# Two binder helices against a strand and helix face of a MarR-family regulator

The most distinctive residue of this site is a tyrosine on one of the target's strands, which both long helices of the binder reached in the starting model. Its ring offered a broad hydrophobic surface, its hydroxyl could form hydrogen bonds, and arginines and lysines lay around it. The target was the MarR family EPS-associated transcriptional regulator from *Ahniella affigens*, possibly shown here as a single domain. MarR-family proteins are typically DNA-binding regulators of transcription.

Target sequence: MPSSRPQSNRSNGHMARRAPKGGSVPRRQSGNLTSPAEQLRDAELQVLRLIEQEPALRQRDIAERLQLSLGKANYCIRALIELGWLAVQPIRNAANKLSYRYLLTAAGRNQRARAASVFLERKRREFQTLSAEIAELEHELARLTKEHP

Starting binder, a 75-residue minibinder: MTIEEIVFALVRVVATSPSSEARRIIDEFRKVVDAGHEQARRDGDEEAVRDYRDLKEILEDLEEIIEIDDASDSQ

Computed backbone of the complex, before any changes:
């Protein structure tokens, strides 16, 4: 049965690496005590947000816009579809060209504010961490400048 | 099955199935799509010919996604 089980599958568990934490290979969220949006990775939240803003993008466009590999973009879209937040919709453009798009389901729309809030809070934490690192580097530079006039 | 339903099914297979299973299913559908394209061409059905051409482009997109997923595991 080699072809079907790797649902978690192809994911490398790429994480923000500094902090020691698990969750490098989540395939599906299984935490009953936290919302599904809180268990999504940043990339999945970014994909959801981008699709909401620009629903006609293909996976390749999504990958390019978010600086993800195509495999990573596909993984994120799979996770959102498995949650029931995205669906596939065939479409035709103005030239009657057949194509498809991803769209938020009713469940995805109901969770949109929570997903946006989770993403915003994570970005706020990243900003504070970066600010602290900058302050530390400024202090170190000042010390080094005094030691090596 | 309408052509739109075929598009839905193919994209969803890639989104929900392991890559080897998705590749097998897509390969089978490519044969059906190729035959439909030829029949539409024979019938002179220009709208159907265009639709099958578009569907082939979608299939190529999906095949590339599957191939990249397999390659990323070999790194």
């Amino acid at each position: 049965m080699p072809s079907s089980r790797p649902q978690s599958n192809r994911s490398n568990g790429h994480m923000a690496r500094r902090a020691p934490k698990g969750g490098s290979v989540p395939r599906r969220q299984s935490g009953n005590l936290t919302s599904p949006a809180e268990q999504l990775r940043d990339a999945e939240l970014q994909v959801l947000r981008l699709i909401e803003q620009e629903p006609a993008l293909r996976q390749r466009d999504i990958a390019e816009r978010l600086q993800l590999s195509l495999g990573k973009a596909n993984y994120c879209i799979r996770a959102l579809i498995e949650l029931g937040w995205l669906a596939v919709q065939p479409i035709r453009n103005a030239a009657n060209k057949l194509s498809y798009r991803y769209l938020l389901t009713a469940a995805g729309r109901n969770q949109r504010a929570r997903a946006a809030s989770v993403f915003l809070e994570r970005k706020r934490r990243e900003f504070q961490t970066l600010s602290a690192e900058i302050a530390e580097l400024e202090h170190e530079l000042a010390r080094l400048t005094k030691e090596h006039p | 099955m309408t052509i739109e339903e075929i598009v839905f099914a193919l994209v969803r297979v890639v989104a929900t199935s392991p890559s080897s299973e998705a590749r097998r299913i897509i390969d089978e559908f490519r044969k059906v799509v190729d035959a439909g394209h030829e029949q539409a061409r024979r019938d002179g059905d220009e709208e159907a010919v265009r639709d099958y051409r578009d569907l082939k482009e979608i299939l190529e997109d999906l095949e590339e996604i599957i191939e990249i997923d397999d390659a990323s595991d070999s790194q």

The tyrosine was Tyr100. Beside it on the strands lay Val88, Pro90 and Leu98, with Arg92 and Lys97 supplying positive charge. The target's helices added Gln59, Arg60, Leu70, Asn74, Arg78 and Ile81. The binder covered the strands mainly with helix 1, through Val7, Phe8 and Val11, while helix 3 combined acidic residues with Ile58, Ile65 and Ile68. All of this was computed, not measured: structures were modelled, and each verdict on binding is a prediction resting on how the modelled interface was scored.

## The helix 1 flank near Ile81 and Arg78

The first mutant carried R12M and D73N. Binder Arg12, on helix 1, made only slight contact with target Ile81, and Asp73, near the end of helix 3, had no steady contact. The grip of the R12M/D73N variant on the target was predicted to tighten, and it became the best design so far. Met12 now lay against Ile81 and Val88, whereas Asn73 still touched nothing steadily. A nonpolar side chain probably suited these two neighbours better than a charged one, although the edits were not tested apart.

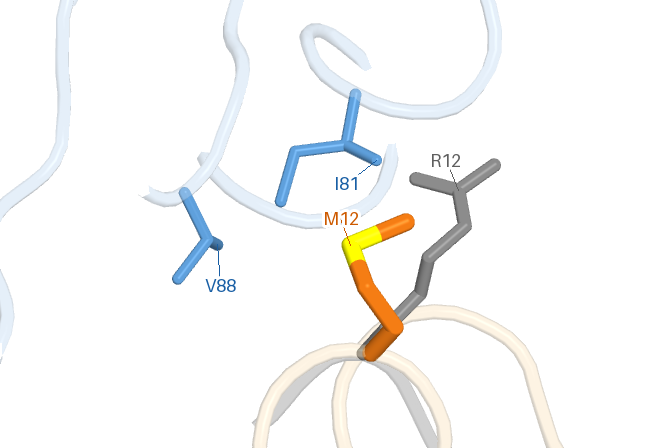
Close-up of the R12M edit with target residues Ile81 and Val88, the old side chain in gray, the new one in orange and the target's residues in blue. In every panel, a dashed line is a polar contact in that particular model; the text goes by what most predictions agree on, which may be fewer bonds.

The next mutant changed P18Y, in the loop after helix 1, where Pro18 had brushed against target Arg78. In terms of binding, P18Y was predicted to be a step backward from the best design so far, which was kept. Tyr18 held no steady contact. The larger aromatic ring perhaps found no suitable partner here, but the contacts explain the loss only in part.

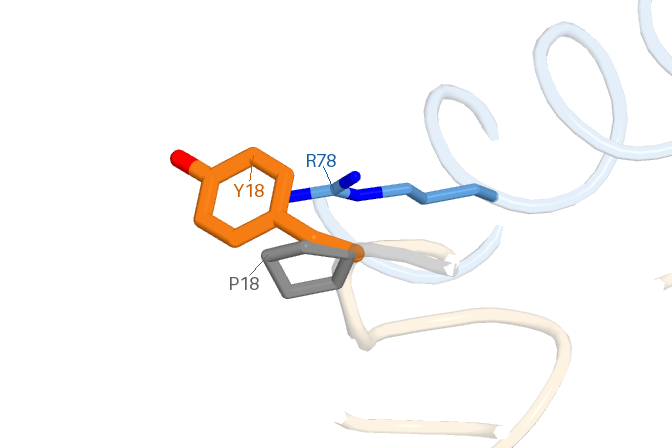
Close-up of the P18Y edit with target residue Arg78, the old binder laid onto the new pose.

## The charged strand edge: Arg92, Lys97 and Leu98

D51G and I65L, both on helix 3, came next. Asp51 had formed a salt bridge with target Arg92, and Ile65 had rested on Gln59 and Asn74. The complex between the target and the D51G/I65L variant was predicted to bind about as tightly as the best design so far, which stayed in place. Gly51 lost its contact, and Leu65 kept Gln59 but not Asn74. Binder Glu4 also paired with Arg92, which may have cushioned the loss of Asp51's charge.

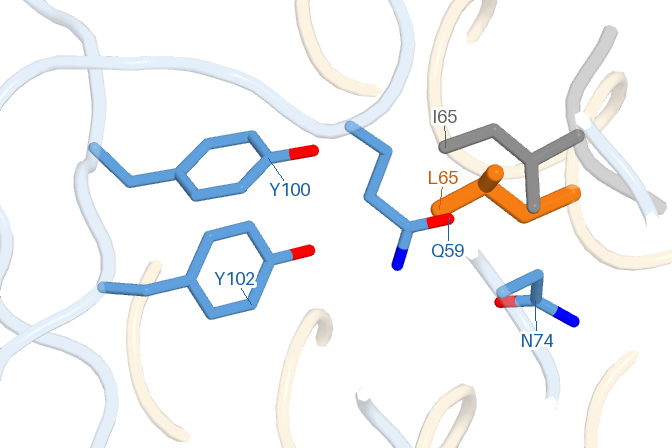
Close-up of the I65L edit with target residues Gln59, Asn74, Tyr100 and Tyr102.

The following mutant joined E4R on helix 1 to D54E on helix 3. Glu4 had lain against Pro90 and paired with Arg92; Asp54 had bridged to Lys97, touched Leu98 and hydrogen-bonded to Leu98's backbone. The grip of the E4R/D54E variant on the target was predicted to loosen greatly, so the edits were dropped. Arg4 stayed against Pro90 and bonded to its backbone, while Glu54 kept its contacts with Leu98 but paired with Arg92 instead of Lys97. Placing a positive side chain near Arg92 probably caused repulsion, though the share of each edit is unknown.

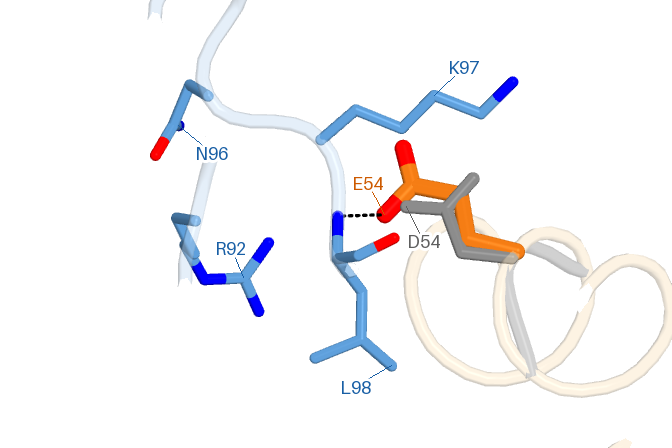
Close-up of the D54E edit with target residues Arg92, Asn96, Lys97 and Leu98, the old binder laid onto the new pose.

I3P was then tried alone, near the start of helix 1, where Ile3 had rested on target Leu98. In terms of binding, I3P was predicted to be an improvement over the best design so far, and it was carried forward. Pro3 itself made only slight contact with Arg92 and Leu98, but binder Glu4 and Leu55 now both lay against Leu98. These neighbours may have made up for the lost isoleucine; the contacts do not fully show why the result was a gain.

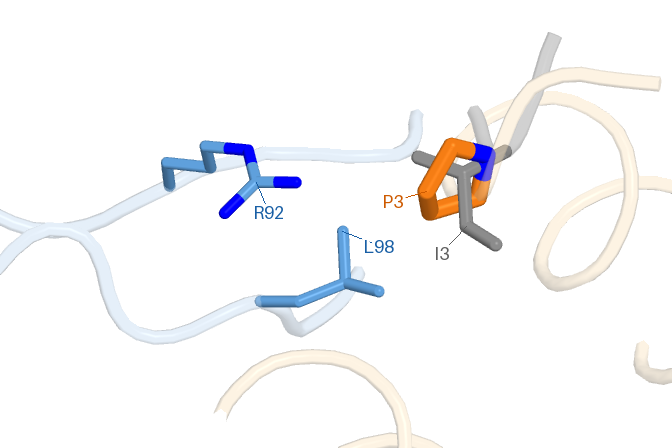
Close-up of the I3P edit with target residues Arg92 and Leu98.

## From Lys97 across to Val88 and Tyr102

E57W and I65K changed two helix 3 positions together. Glu57 had formed a salt bridge with target Lys97, and Ile65 had covered Gln59 and Asn74. The complex between the target and the E57W/I65K variant was predicted to bind less tightly than the best design so far, which remained unchanged. Trp57 had no steady contact. Lys65 hydrogen-bonded to Gln59 and Tyr100, and binder Asp69 gained a salt bridge with Arg78, but Asp61 and Glu64 lost theirs with Arg58 and Arg60. The pair made the binder less acidic against a basic surface, a plausible cause that cannot be assigned to either edit.

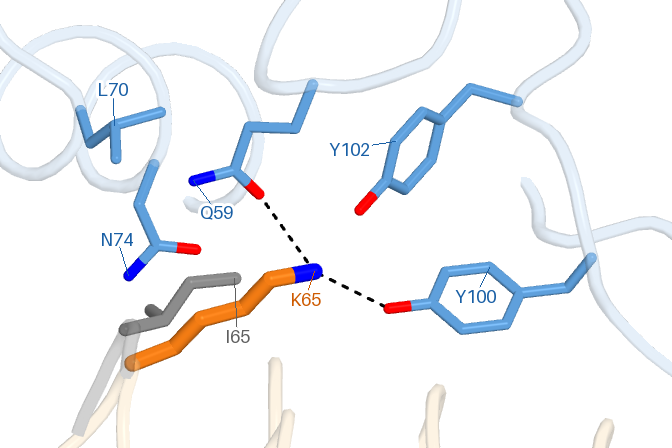
Close-up of the I65K edit with target residues Gln59, Leu70, Asn74, Tyr100 and Tyr102.

V11I and M12A altered neighbouring positions on helix 1. Val11 had lain against target Val88 and Tyr100, and Met12 against Val88. The grip of the V11I/M12A variant on the target was predicted to loosen greatly, and neither edit was kept. Ile11 held the same two contacts, while Ala12 held none. Alanine was probably too short to cover Val88, but the extra bulk at position 11 could also have contributed.

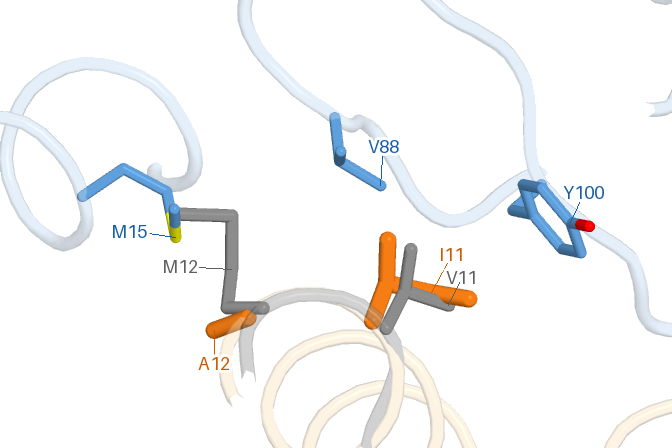
Close-up of the V11I and M12A edits with target residues Met15, Val88 and Tyr100, the old binder laid onto the new pose.

E57D returned to helix 3, where Glu57 bridged to target Lys97. In terms of binding, E57D was predicted to be neither a gain nor a loss relative to the best design so far, which was retained. Asp57 kept the salt bridge, as might be expected when the negative charge is preserved.

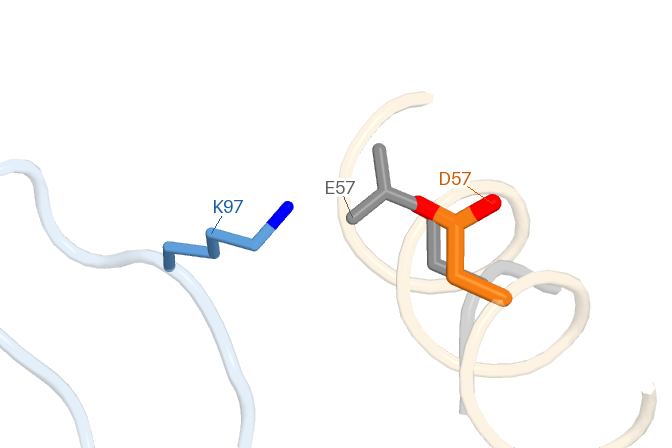
Close-up of the E57D edit with target residue Lys97.

A15I was tested near the end of helix 1, where Ala15 had made only light contact with target Arg78 and Ile81. The complex between the target and the A15I variant was predicted to bind about as tightly as the best design so far, which stayed as it was. Ile15 covered Arg78, Ile81 and Tyr102, and its backbone bonded to Arg78, but binder Val14 and Ser17 lost their own backbone bonds to that arginine. The added nonpolar contact was probably offset by those losses.

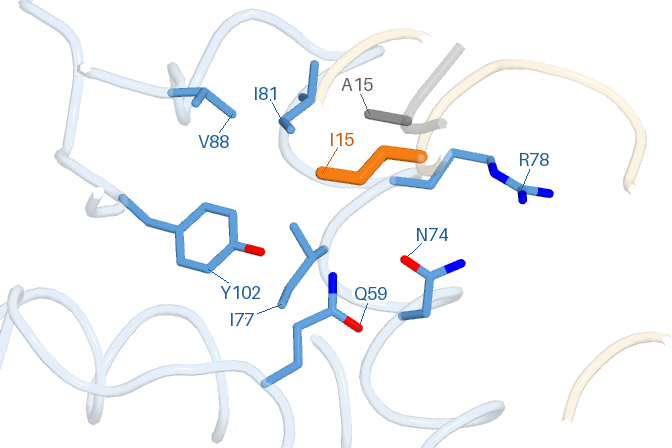
Close-up of the A15I edit with target residues Gln59, Asn74, Ile77, Arg78, Ile81, Val88 and Tyr102.

## Pro90 at one end, Tyr102 at the other

E4F on helix 1 was paired with D51E on helix 3. Glu4 had touched target Pro90 and Leu98 and bridged to Arg92; Asp51 had bridged to Arg92 as well. The grip of the E4F/D51E variant on the target was predicted neither to tighten nor to loosen appreciably, and the edits were not carried forward. Phe4 spread over Pro90, Ile91, Arg92 and Leu98, and Glu51 kept its salt bridge, while Asp54 lost the one with Lys97. Wider aromatic contact may have balanced the charge lost at position 4.

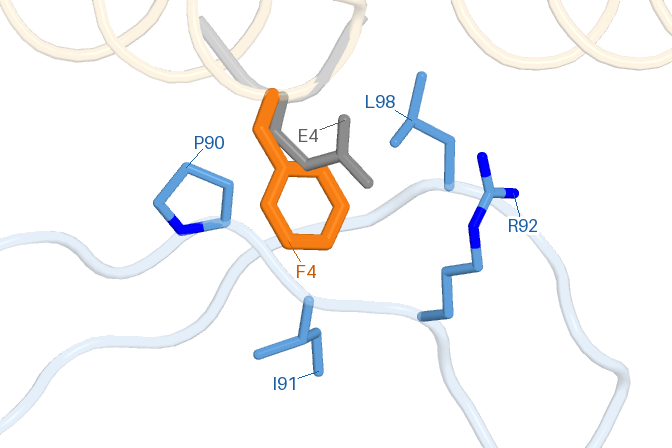
Close-up of the E4F edit with target residues Pro90, Ile91, Arg92 and Leu98.

A15N and I65T came together. Ala15 had only grazed target Arg78 and Ile81, and Ile65 had rested on Gln59 and Asn74. In terms of binding, A15N/I65T was predicted to be a step backward from the best design so far, which was kept. Asn15 hydrogen-bonded to Tyr102 and lay against Ile81, with a backbone bond to Arg78, but Val14 lost its backbone bond there and Thr65 touched only Asn74. The smaller, more polar threonine perhaps covered the target less well, though this pair does not isolate it.

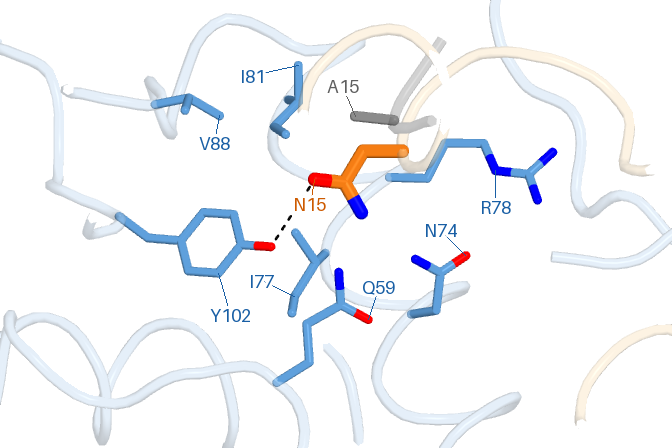
Close-up of the A15N edit with target residues Gln59, Asn74, Ile77, Arg78, Ile81, Val88 and Tyr102.

## The helix 3 isoleucines over Tyr100 and Leu70

I58W and I68M replaced two isoleucines on helix 3. Ile58 had covered target Ser99 and Tyr100, and Ile68 had covered Leu70. The complex between the target and the I58W/I68M variant was predicted to bind far less tightly than the best design so far, which was left unaltered. The model did not settle on a reliable placement, so its new contacts cannot be read. Tryptophan's size may have been too much for position 58, but that remains a guess.

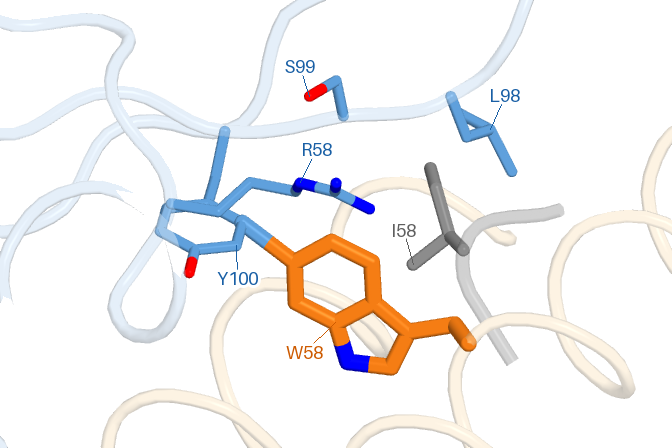
Close-up of the I58W edit with target residues Arg58, Leu98, Ser99 and Tyr100.

I65V and I68V trimmed two isoleucines on the same helix. Ile65 had lain against target Gln59 and Asn74, and Ile68 against Leu70. The grip of the I65V/I68V variant on the target was predicted to stay about the same, and the best design so far was kept. Val65 touched Gln59, Leu70 and Asn74, while Val68 still met Leu70. Both valines remained nonpolar and branched, which probably preserved the surface.

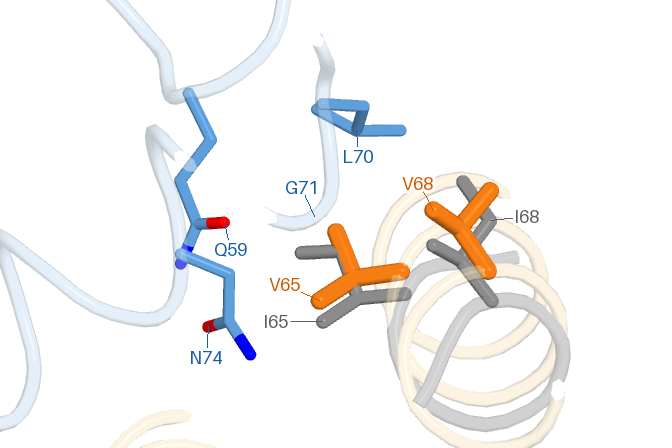
Close-up of the I65V and I68V edits with target residues Gln59, Leu70, Gly71 and Asn74.

## Around Asn74, Arg60 and Arg78

A15N appeared again, now with D69N on helix 3. Ala15 had made light contact with target Arg78 and Ile81, and Asp69 had hydrogen-bonded to Asn74. In terms of binding, A15N/D69N was predicted to be an improvement over the best design so far, and both edits were carried forward. Asn15 hydrogen-bonded to Gln59, Asn74 and Tyr102 and lay against Ile81; Asn69 kept its bond to Asn74. The polar amide at position 15 probably matched its polar neighbours, but the pair leaves the contribution of D69N open.

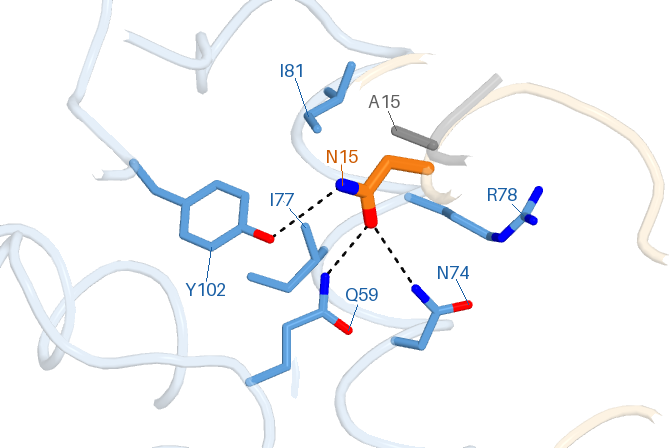
Close-up of the A15N edit with target residues Gln59, Asn74, Ile77, Arg78, Ile81 and Tyr102.

I58L and E64Y followed on helix 3. Ile58 had touched target Ser99 and Tyr100; Glu64 had bridged to Arg60 and rested on Leu70. The complex between the target and the I58L/E64Y variant was predicted to bind less tightly than the best design so far, which was retained. Leu58 kept only Tyr100, Tyr64 lay against Arg60 and Leu70, and binder Asp54 lost its salt bridge with Lys97. Losing the negative charge opposite Arg60 may have mattered, but the edits were not separated.

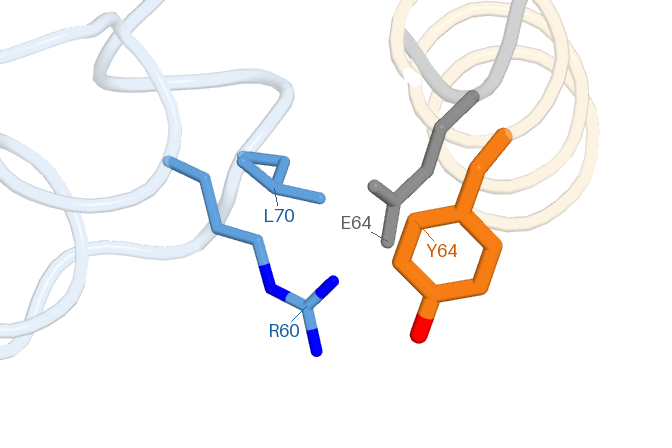
Close-up of the E64Y edit with target residues Arg60 and Leu70.

S19I changed a position at helix 2 where Ser19 had no steady contact with the target. The grip of the S19I variant was predicted neither to tighten nor to loosen noticeably, and serine was kept. Ile19 only skimmed Arg78, which fits a position with little part in the interface.

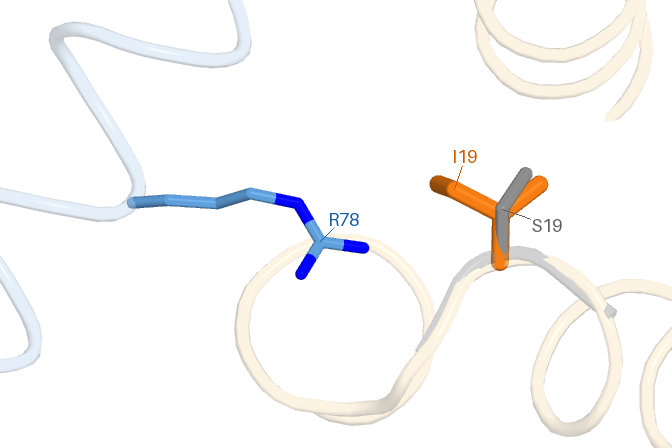
Close-up of the S19I edit with target residue Arg78, the old binder laid onto the new pose.

## The assembled interface and what it asks of a binder

The overall best was therefore the A15N/D69N mutant, which also carried R12M, D73N and I3P. It was predicted to bind far better than the starting design.

Final binder: MTPEEIVFALVMVVNTSPSSEARRIIDEFRKVVDAGHEQARRDGDEEAVRDYRDLKEILEDLEEIIEINDASNSQ

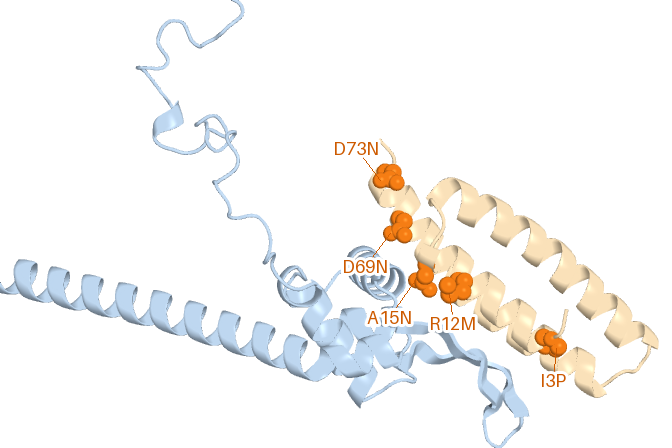
The whole final complex, with the target in pale blue, the binder in pale orange and the side chains that differ from the start as orange spheres.

The predictions favored a nonpolar core edged with acidic side chains. On helix 1, Val7, Phe8 and Val11 covered the target's Val88, Pro90, Leu98 and Tyr100, and position 12 appeared to want a nonpolar side chain long enough to reach Val88. On helix 3, Ile58 was best left alone, since both pairs that replaced it were predicted to do worse. Positions 65 and 68 accepted valine together, and position 65 also accepted leucine, whereas the pairs that put lysine or threonine at 65 lost ground.

Around that core, acidic residues suited the basic rim: Asp54 and Glu57 facing Lys97, Asp61 facing Arg58, and Glu64 facing Arg60. Aspartate served as well as glutamate at position 57. Near Arg92 the demand was looser, since position 51 tolerated glycine or glutamate and position 4 tolerated phenylalanine, each within a pair. Arginine at position 4 is best avoided, although its poor result was shared with D54E.

Asparagine at position 15 could serve the polar group of Gln59, Asn74 and Tyr102, but its outcome depended on the accompanying edit. Proline was favored at position 3 and worth keeping at position 18, where tyrosine was predicted to weaken binding. Position 19 mattered little.